# Design review: a nanobody against a Clostridium carrier domain-containing protein

The target was a carrier domain-containing protein from Clostridium, possibly a single domain of it: MENDRNNKELIKNEIAEVMDKLFNIQIDEESLDEPLLGKRLKLTARDLVYLYFEIKNIWNINISEESIISGKFHTINSIITLIQEN

The starting binder was this nanobody (VHH): QVQLVESGGGLVQSGDSLRLSCTASGRDLRIVYMGWYRQAPGKRRELVADIIGSVLTSYADSVKGRFTISRDNTKDTVYLQMNSLKPEDTAVYYCNAISWDEPREYWGKGTQVTVSS

Structure prediction before any mutation:
């Protein structure tokens, strides 16, 4: 049985679908390290909360509130890392 | 249930400052997000500023540089410092919160801010 949580490309593609579905944002390789709340991606803090809930639902994982508060949930790549570590 | 109580609204003159506060209270809920929205007569409710924890903030362009959101997580209280107020800032200001354990939105009853020229 494949370990889908360790497949970085599959995780990235699923996050890309979430970004499009929730925010109508198309991501590319240069956007993976952009701050989600930054000038390019322009998510609000509210958007970040709903992104978090969607990711928790898709991967059925328990990402801690501390990860969000500490800023570990600040780029698409950081989210990929959080998913891989669960 | 979460209850949100706003305070600090009032009538001020253009150029004045005001500080709004909102305290969330309830049992067995952790508040992950707090935000301020406003609604002027005949307009849609719009985001003013919001915050996750004490560090992740965002602002509407119309208030950036004039308003500052902050949060005291030990008391589940959010503040909005409003400097250089303009008549265009006149609105009912609503507190909003989202709980972590039950992804529900909660809204306060609002506090009126009126800025006269």
């Amino acid at each position: 049985m494949e370990n889908d949580r360790n497949n970085k490309e599959l995780i990235k593609n699923e996050i890309a679908e979430v970004m499009d579905k929730l925010f109508n944002i198309q991501i590319d390789e240069e956007s993976l390290d952009e701050p989600l709340l930054g000038k390019r991606l322009k998510l609000t803090a509210r958007d970040l909360v709903y992104l978090y809930f969607e990711i928790k639902n898709i991967w059925n994982i328990n990402i801690s509130e501390e990860s969000i508060i500490s800023g570990k949930f600040h780029t698409i790549n950081s989210i990929i890392t959080l998913i891989q570590e669960n | 249930q979460v209850q949100l109580v706003e305070s600090g609204g009032g009538l001020v003159q253009s150029g004045d400052s005001l500080r709004l506060s909102c305290t969330a209270s309830g049992r067995d809920l952790r508040i992950v997000y707090m935000g301020w929205y406003r609604q002027a007569p005949g307009k849609r409710r719009e985001l003013v500023a919001d915050i996750i924890g004490s560090v992740l903030t965002s602002y509407a362009d119309s208030v950036k540089g004039r308003f500052t959101i902050s949060r005291d997580n030990t008391k589940d209280t959010v503040y909005l410092q409003m400097n250089s107020l303009k008549p265009e800032d006149t609105a009912v200001y609503y507190c909003n919160a989202i709980s972590w354990d039950e992804p529900r939105e909660y809204w306060g009853k609002g506090t009126q801010v009126t800025v006269s020229s």

The site was largely helical. Target A45, L48, V49 and I68 formed a hydrophobic center, bordered by the aromatic Y50, Y52 and F53 and the charged R46 and E65. Binder Y33, I52 and I98 covered that center, while binder Y37, D50, N96 and E105 made polar contacts with target R46. Both chains are numbered sequentially, without an antibody scheme.

Every structure and outcome here came from a computed model of the complex, and none from an experiment. Each step edited the parent sequence, meaning the best design up to that point.

## 1. W100F and D101V

The CDR3 edits W100F and D101V were favored by the calculation and entered the parent sequence. Phenylalanine kept tryptophan's contacts with target Y52, E65 and I68 and added F53 and I69, so the smaller ring may have seated better. Binder residue 101 made no consistent contact in either form, but neither edit was tested alone.

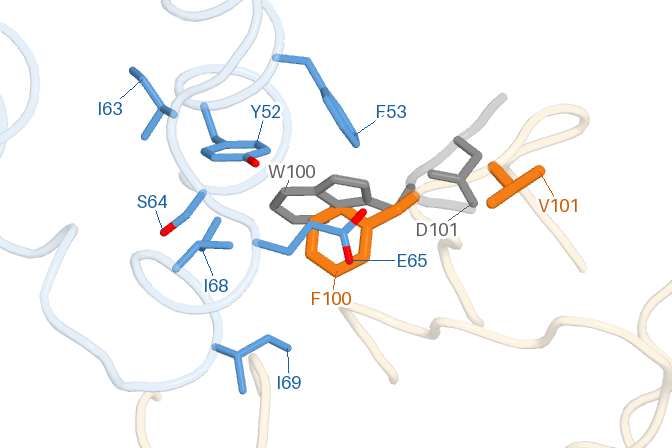
W100F and D101V near target Y52, F53, E65, I68 and I69, with old side chains gray, new ones orange and target residues blue. Here and below, any dashes link polar atoms that lie close in one sampled model; a bond that most other predictions lack is treated as absent in the text.

## 2. I52T and S58A

With I52T and S58A in CDR2, computed binding went down sharply. Isoleucine had rested against target A45, L48, V49 and I68, a patch the smaller, more polar threonine only grazed. Alanine lost serine's contact with target T44 and its hydrogen bond to the A45 backbone. Either loss could have mattered.

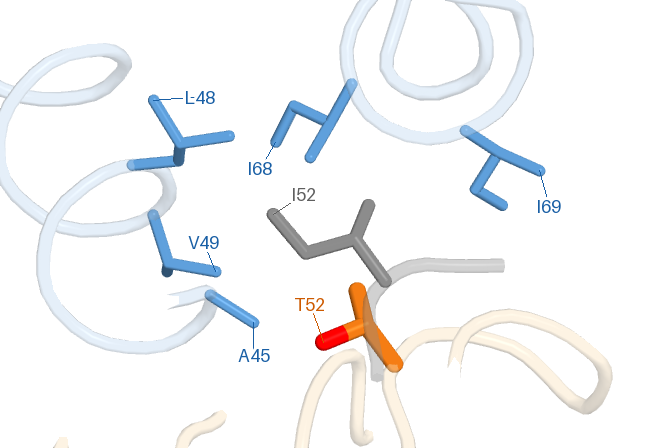
I52T beside target A45, L48, V49 and I68.

## 3. Y33D and R104F

Y33D in CDR1 and R104F in CDR3 were predicted to be strongly deleterious. Tyrosine had covered target A45, R46 and V49, whereas aspartate scarcely reached A45. Binder residue 104 met target F53 in both forms, making the exchange of a packed ring for a short, charged group the likelier cause.

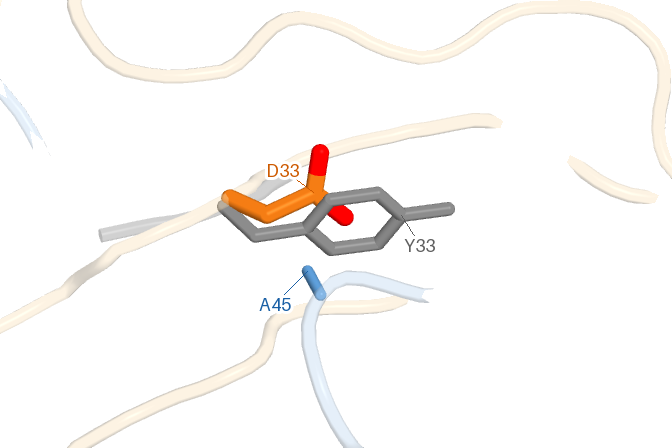
Y33D near target A45, with the old binder superposed on the new pose.

## 4. L56K and F100W

The calculation strongly disfavored L56K in CDR2 combined with the reversion F100W. Lysine gave up leucine's packing against target G71 and H74 and only brushed L37, while tryptophan lost target I69. Both edits reduced packing and may have shared the cost.

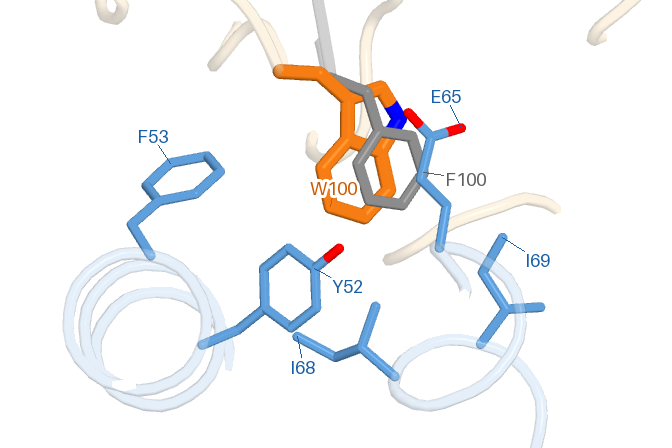
F100W among target Y52, F53, E65, I68 and I69.

## 5. I52Y and I98M

Computed binding went up with I52Y and the CDR3 edit I98M, and both were carried forward. Tyrosine retained isoleucine's contacts and also reached target F73, suggesting room for a ring in the hydrophobic center. The flexible methionine added target Y50 to R46 and V49. Nearby, binder S54 gained hydrogen bonds to the backbone of target I69.

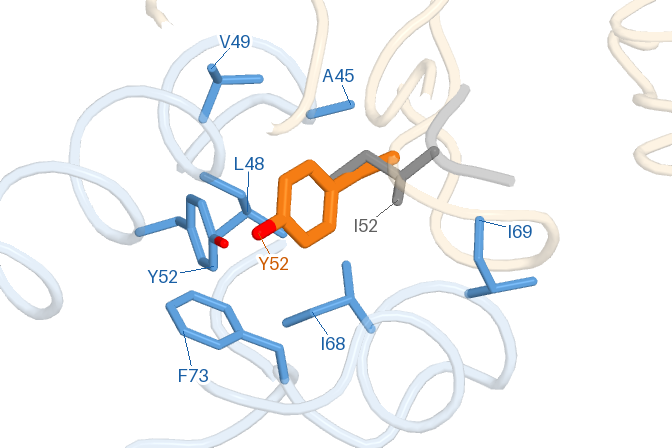
I52Y against target A45, L48, V49, I68 and F73.

## 6. Y52F

The single binder edit Y52F was predicted to be beneficial and joined the parent sequence. The ring still lay against target A45, L48, V49, I68 and F73, and now met target Y52 too. Only a hydroxyl was removed, so this mostly nonpolar pocket probably suited a ring with no polar group to bury.

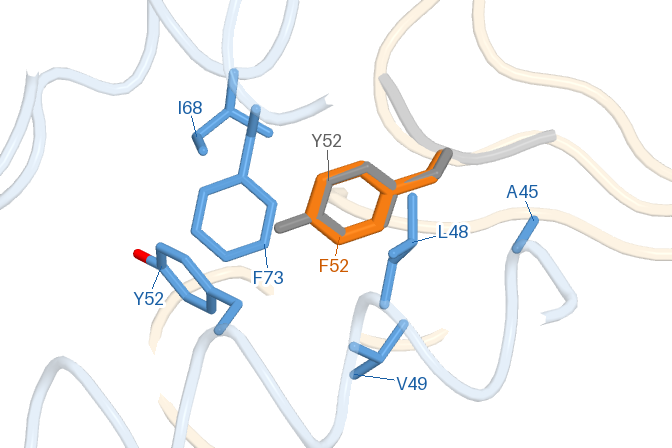
Binder Y52F among target A45, L48, V49, Y52, I68 and F73.

## 7. Y33K and G53R

Y33K with the CDR2 edit G53R was strongly disfavored. Tyrosine had packed against target A45, R46 and V49, and glycine had lain at the edge of I68 and I69. The variant could not be placed reliably, so its contacts offered no explanation. Lost aromatic packing and positive charge near target R46 were possibilities only.

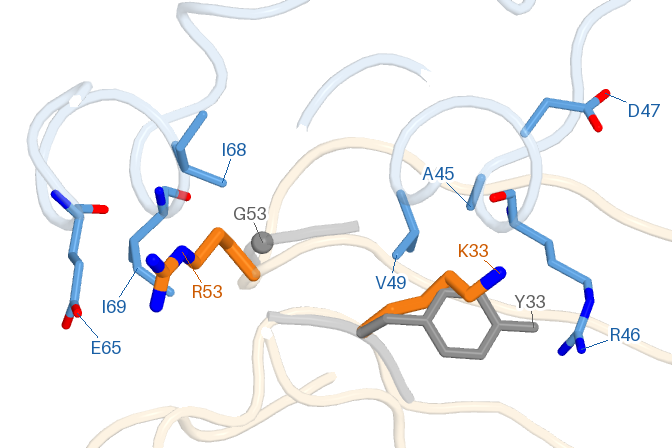
Y33K and G53R superposed on the earlier design's pose, near target A45, R46, V49, I68 and I69.

## 8. S58N and P103S

S58N and the CDR3 edit P103S lowered computed binding. Asparagine only skimmed target T44 and A45, losing the hydrogen bond that serine had made to the A45 backbone. Binder residue 103 stayed on target F53. The short hydroxyl at binder position 58 may have offered a geometry the longer amide could not match.

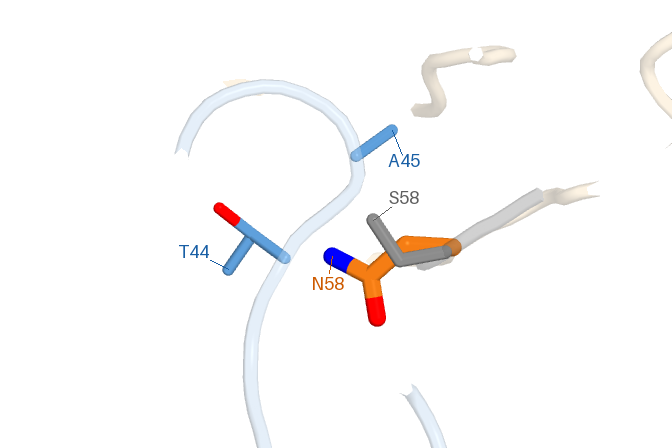
S58N next to target T44 and A45.

## 9. L56G and N96S

L56G and the CDR3 edit N96S were predicted to be about neutral, and the parent sequence stood. Glycine lost leucine's packing with target L48, G71 and H74, and target R46 lost its hydrogen bonds from binder N96 and Y37. New packing against target V49 and Y50 may have compensated, but the contacts did not clearly explain the tolerance.

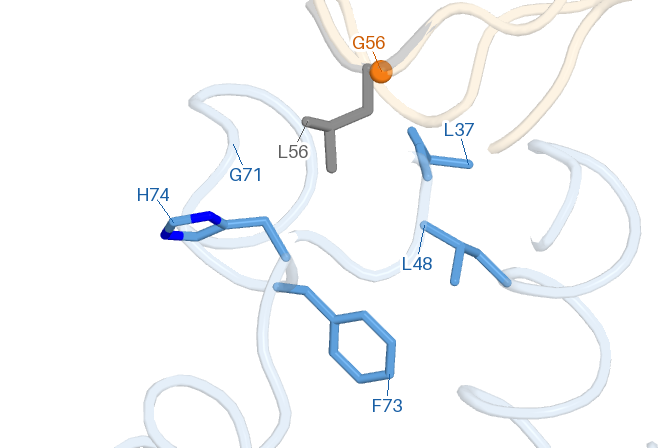
L56G near target L37, L48, G71 and H74.

## 10. L56Y and P103L

Computed binding fell steeply with L56Y and P103L. Tyrosine added packing with target L37 and I68 and hydrogen bonds to the I68 and G71 backbones, and leucine added target Y50. However, binder S54, N73 and F100 each lost a contact with target I69. The bulky ring may have made its own contacts at its neighbors' expense.

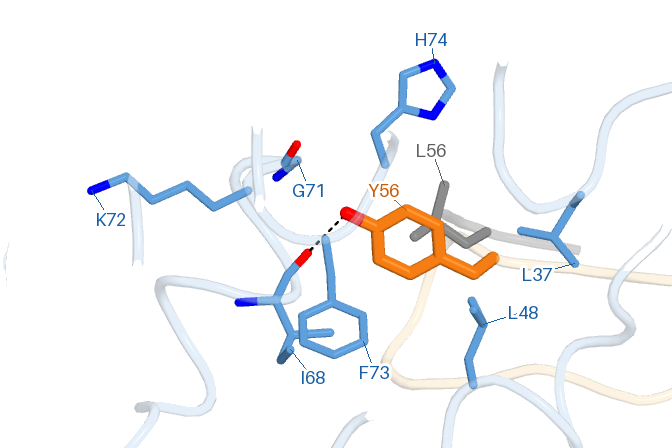
L56Y among target L37, L48, I68, G71 and H74.

## 11. S58R and S99P

The calculation disfavored S58R together with S99P in CDR3. Arginine left target T44 and A45 for L37 and the L43 backbone, and binder D50 lost its hydrogen bond to the target R46 backbone. Binder residue 99 remained at the margin of target F53. The long arginine plausibly disturbed a close polar fit, though proline could also have strained CDR3.

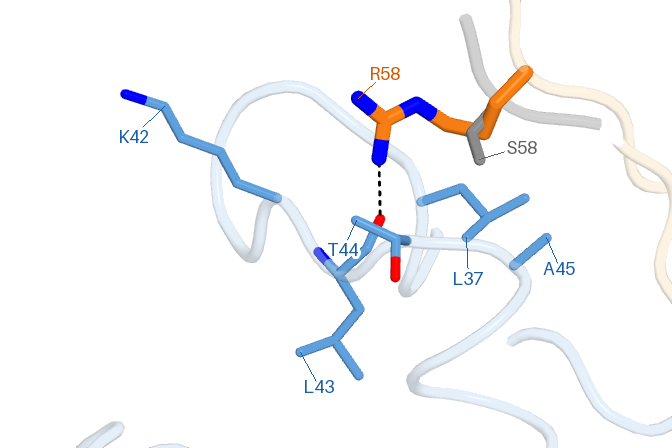
S58R beside target L37, L43, T44 and A45.

## 12. L56F and V101D

L56F and V101D were predicted to be highly deleterious. Phenylalanine added target L37 to leucine's contacts, and aspartate only grazed target F53 and K56. The same contacts with target I69 disappeared as in step 10, strengthening the inference that a ring at binder position 56 unsettled its surroundings. A cost from V101D remained possible.

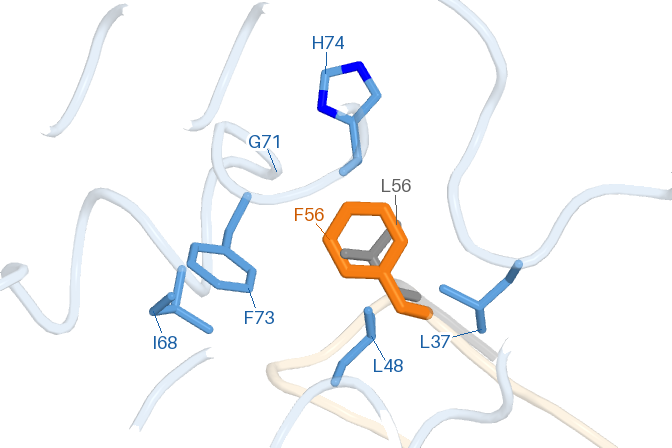
L56F against target L37, L48, G71 and H74.

## 13. V55L and F100L

V55L in CDR2 and F100L brought a large drop in computed binding. Binder L100 kept target Y52 and E65 but lost I68 and I69, perhaps lacking the breadth of a ring. Binder residue 55 stayed peripheral. The salt bridge from binder R30 to target E65 also went, as did the backbone bond from binder S54 to target I69.

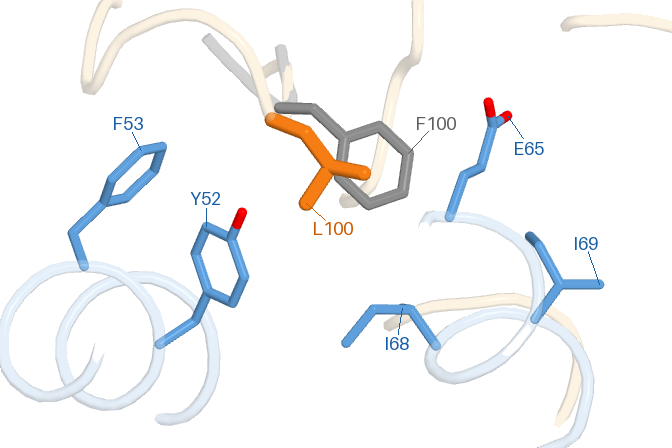
F100L near target Y52, E65, I68 and I69.

## 14. G53L and V55D

The pair G53L and V55D was heavily disfavored. Leucine pressed against target E65 and I68 where glycine had made little contact, and aspartate, like valine, hardly touched the target. Binder R30 again lost its salt bridge and S54 its backbone bond, suggesting that added bulk kept CDR2 from lying close.

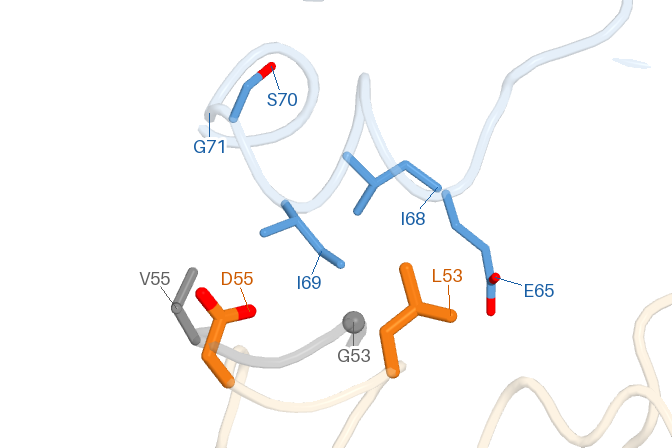
G53L and V55D beside target E65, I68, I69, S70 and G71.

## 15. S99T and E105D

The CDR3 edits S99T and E105D raised computed binding and became part of the parent sequence. Aspartate preserved glutamate's salt bridge to target R46, and threonine, like serine, only brushed target F53. Binder P103 gained target Y50, while binder N73 lost target I69. A shorter acid might hold the bridge with less flexibility, but these small shifts left the cause uncertain.

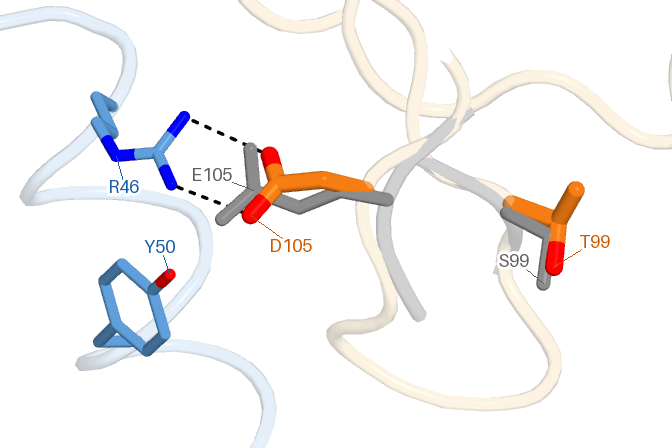
E105D and S99T with target R46 and Y50.

## 16. V32Y and D50Y

V32Y in CDR1 and D50Y in CDR2 were predicted to be severely deleterious. Valine had lightly touched target I68, while aspartate had fitted against target A45 and bonded to the R46 backbone. No dependable arrangement of the complex emerged, so crowding by the new rings was only a conjecture.

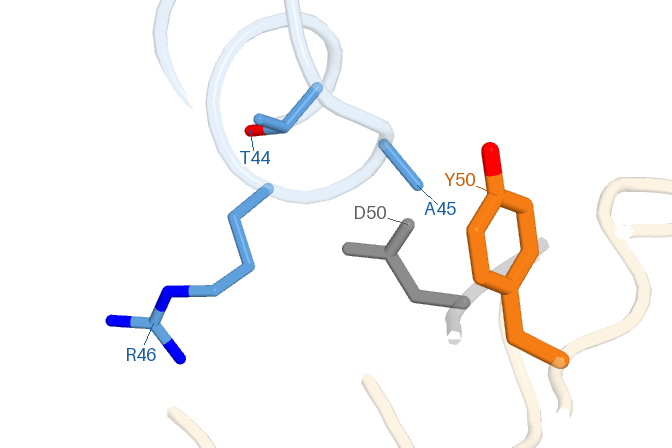
D50Y near target T44, A45 and R46.

## 17. Y33T and P103Y

Computed binding went down with Y33T and P103Y. Threonine kept target V49 but lost A45 and R46, while the new tyrosine extended proline's reach from target Y50 and F53 to R46 and V49. Binder Y37 and D50 lost their hydrogen bonds to target R46. A ring supplied from CDR3 apparently could not replace the one in CDR1.

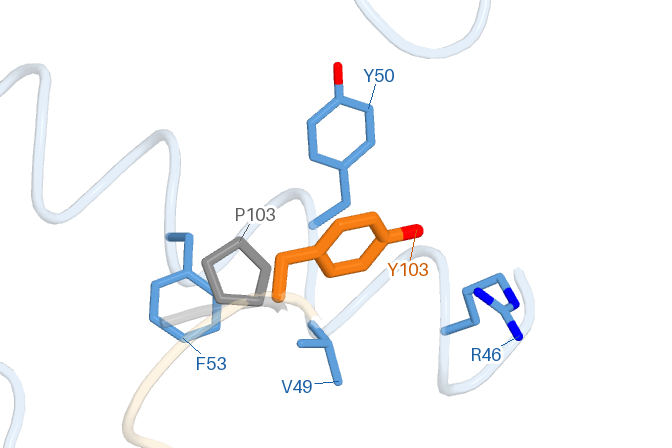
P103Y against target R46, V49, Y50 and F53.

## 18. D50F and E102F

The calculation strongly disfavored D50F with the CDR3 edit E102F. Binder F50 touched target L37, T44 and A45, but its ring could not reproduce aspartate's bond to the R46 backbone, and binder S58 lost its hold on target T44 and A45. Binder residue 102 stayed marginal, pointing to D50F as the likelier cause.

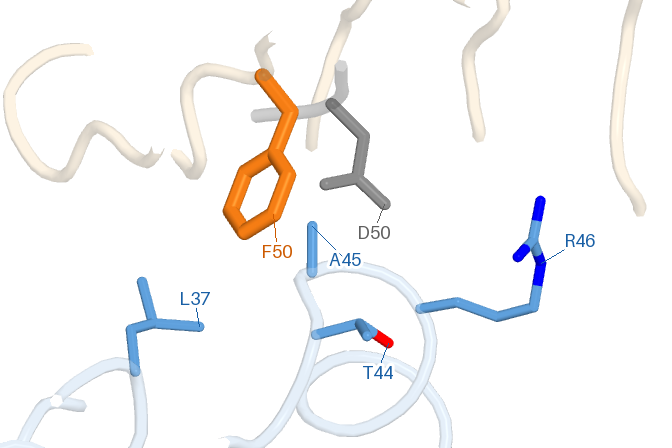
D50F beside target L37, T44, A45 and R46.

## 19. V32I and P103L

V32I and P103L left computed binding essentially unchanged and were not adopted. Isoleucine packed against target Y52 and I68, where valine had only grazed I68, and leucine kept proline's contacts with target Y50 and F53. The tolerance of P103L here suggested that L56Y drove the loss in step 10, although the backgrounds differed.

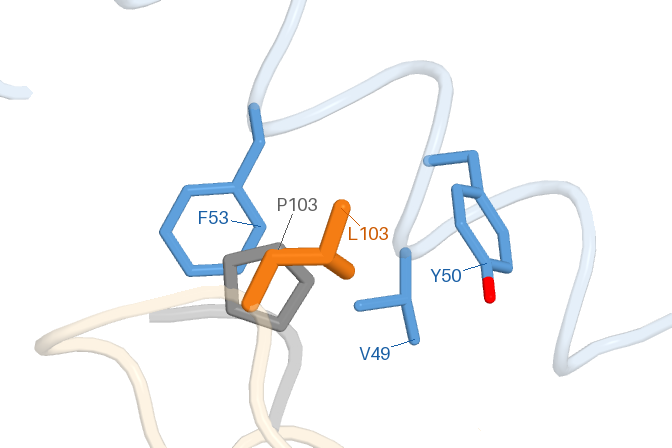
P103L next to target V49, Y50 and F53.

## The resulting design

The best design came from step 15 and had this sequence: QVQLVESGGGLVQSGDSLRLSCTASGRDLRIVYMGWYRQAPGKRRELVADIFGSVLTSYADSVKGRFTISRDNTKDTVYLQMNSLKPEDTAVYYCNAMTFVEPRDYWGKGTQVTVSS

It carried I52F, I98M, S99T, W100F, D101V and E105D. Its predicted binding was far better than the starting nanobody's, and its interface was modelled with confidence.

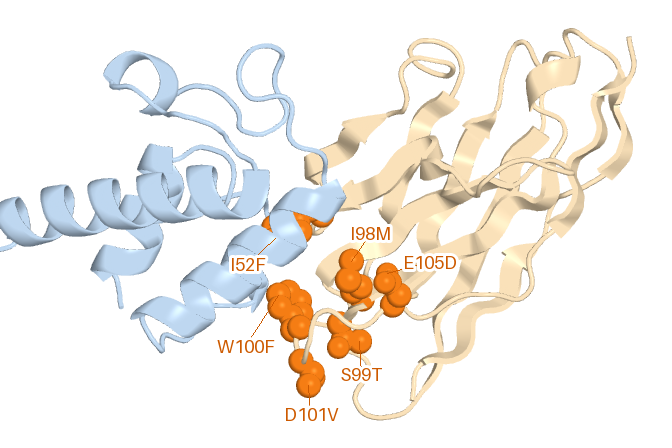
The whole final complex, with the target pale blue, the binder pale orange and side chains that differ from the start as orange spheres.

## What this target wants from a binder

The predictions favored a hydrophobic core built on binder F52, in the pocket formed by target A45, L48, V49, Y52, I68 and F73. Phenylalanine over tyrosine there was the only preference isolated by a single edit; the rest were inferred from pairs. Binder Y33 and M98 covered target R46 and V49, and phenylalanine at binder position 100 reached target I69 where tryptophan and leucine did not.

Around that core, the calculation favored short polar side chains: binder D50 and S58 for the backbone of target R46 and A45, and binder D105 for the charge of R46. The best design also paired binder R30 with target E65 and binder S54 with the target I69 backbone. Binder positions 32, 96 and 103 tolerated some change.

The predictions argued against small or charged replacements for binder Y33, rings at 50 or 56, lysine at 56, threonine at 52, bulk at 53 and replacement of S58. Larger side chains that gained contacts of their own were repeatedly disfavored when existing hydrogen bonds to the target backbone were lost.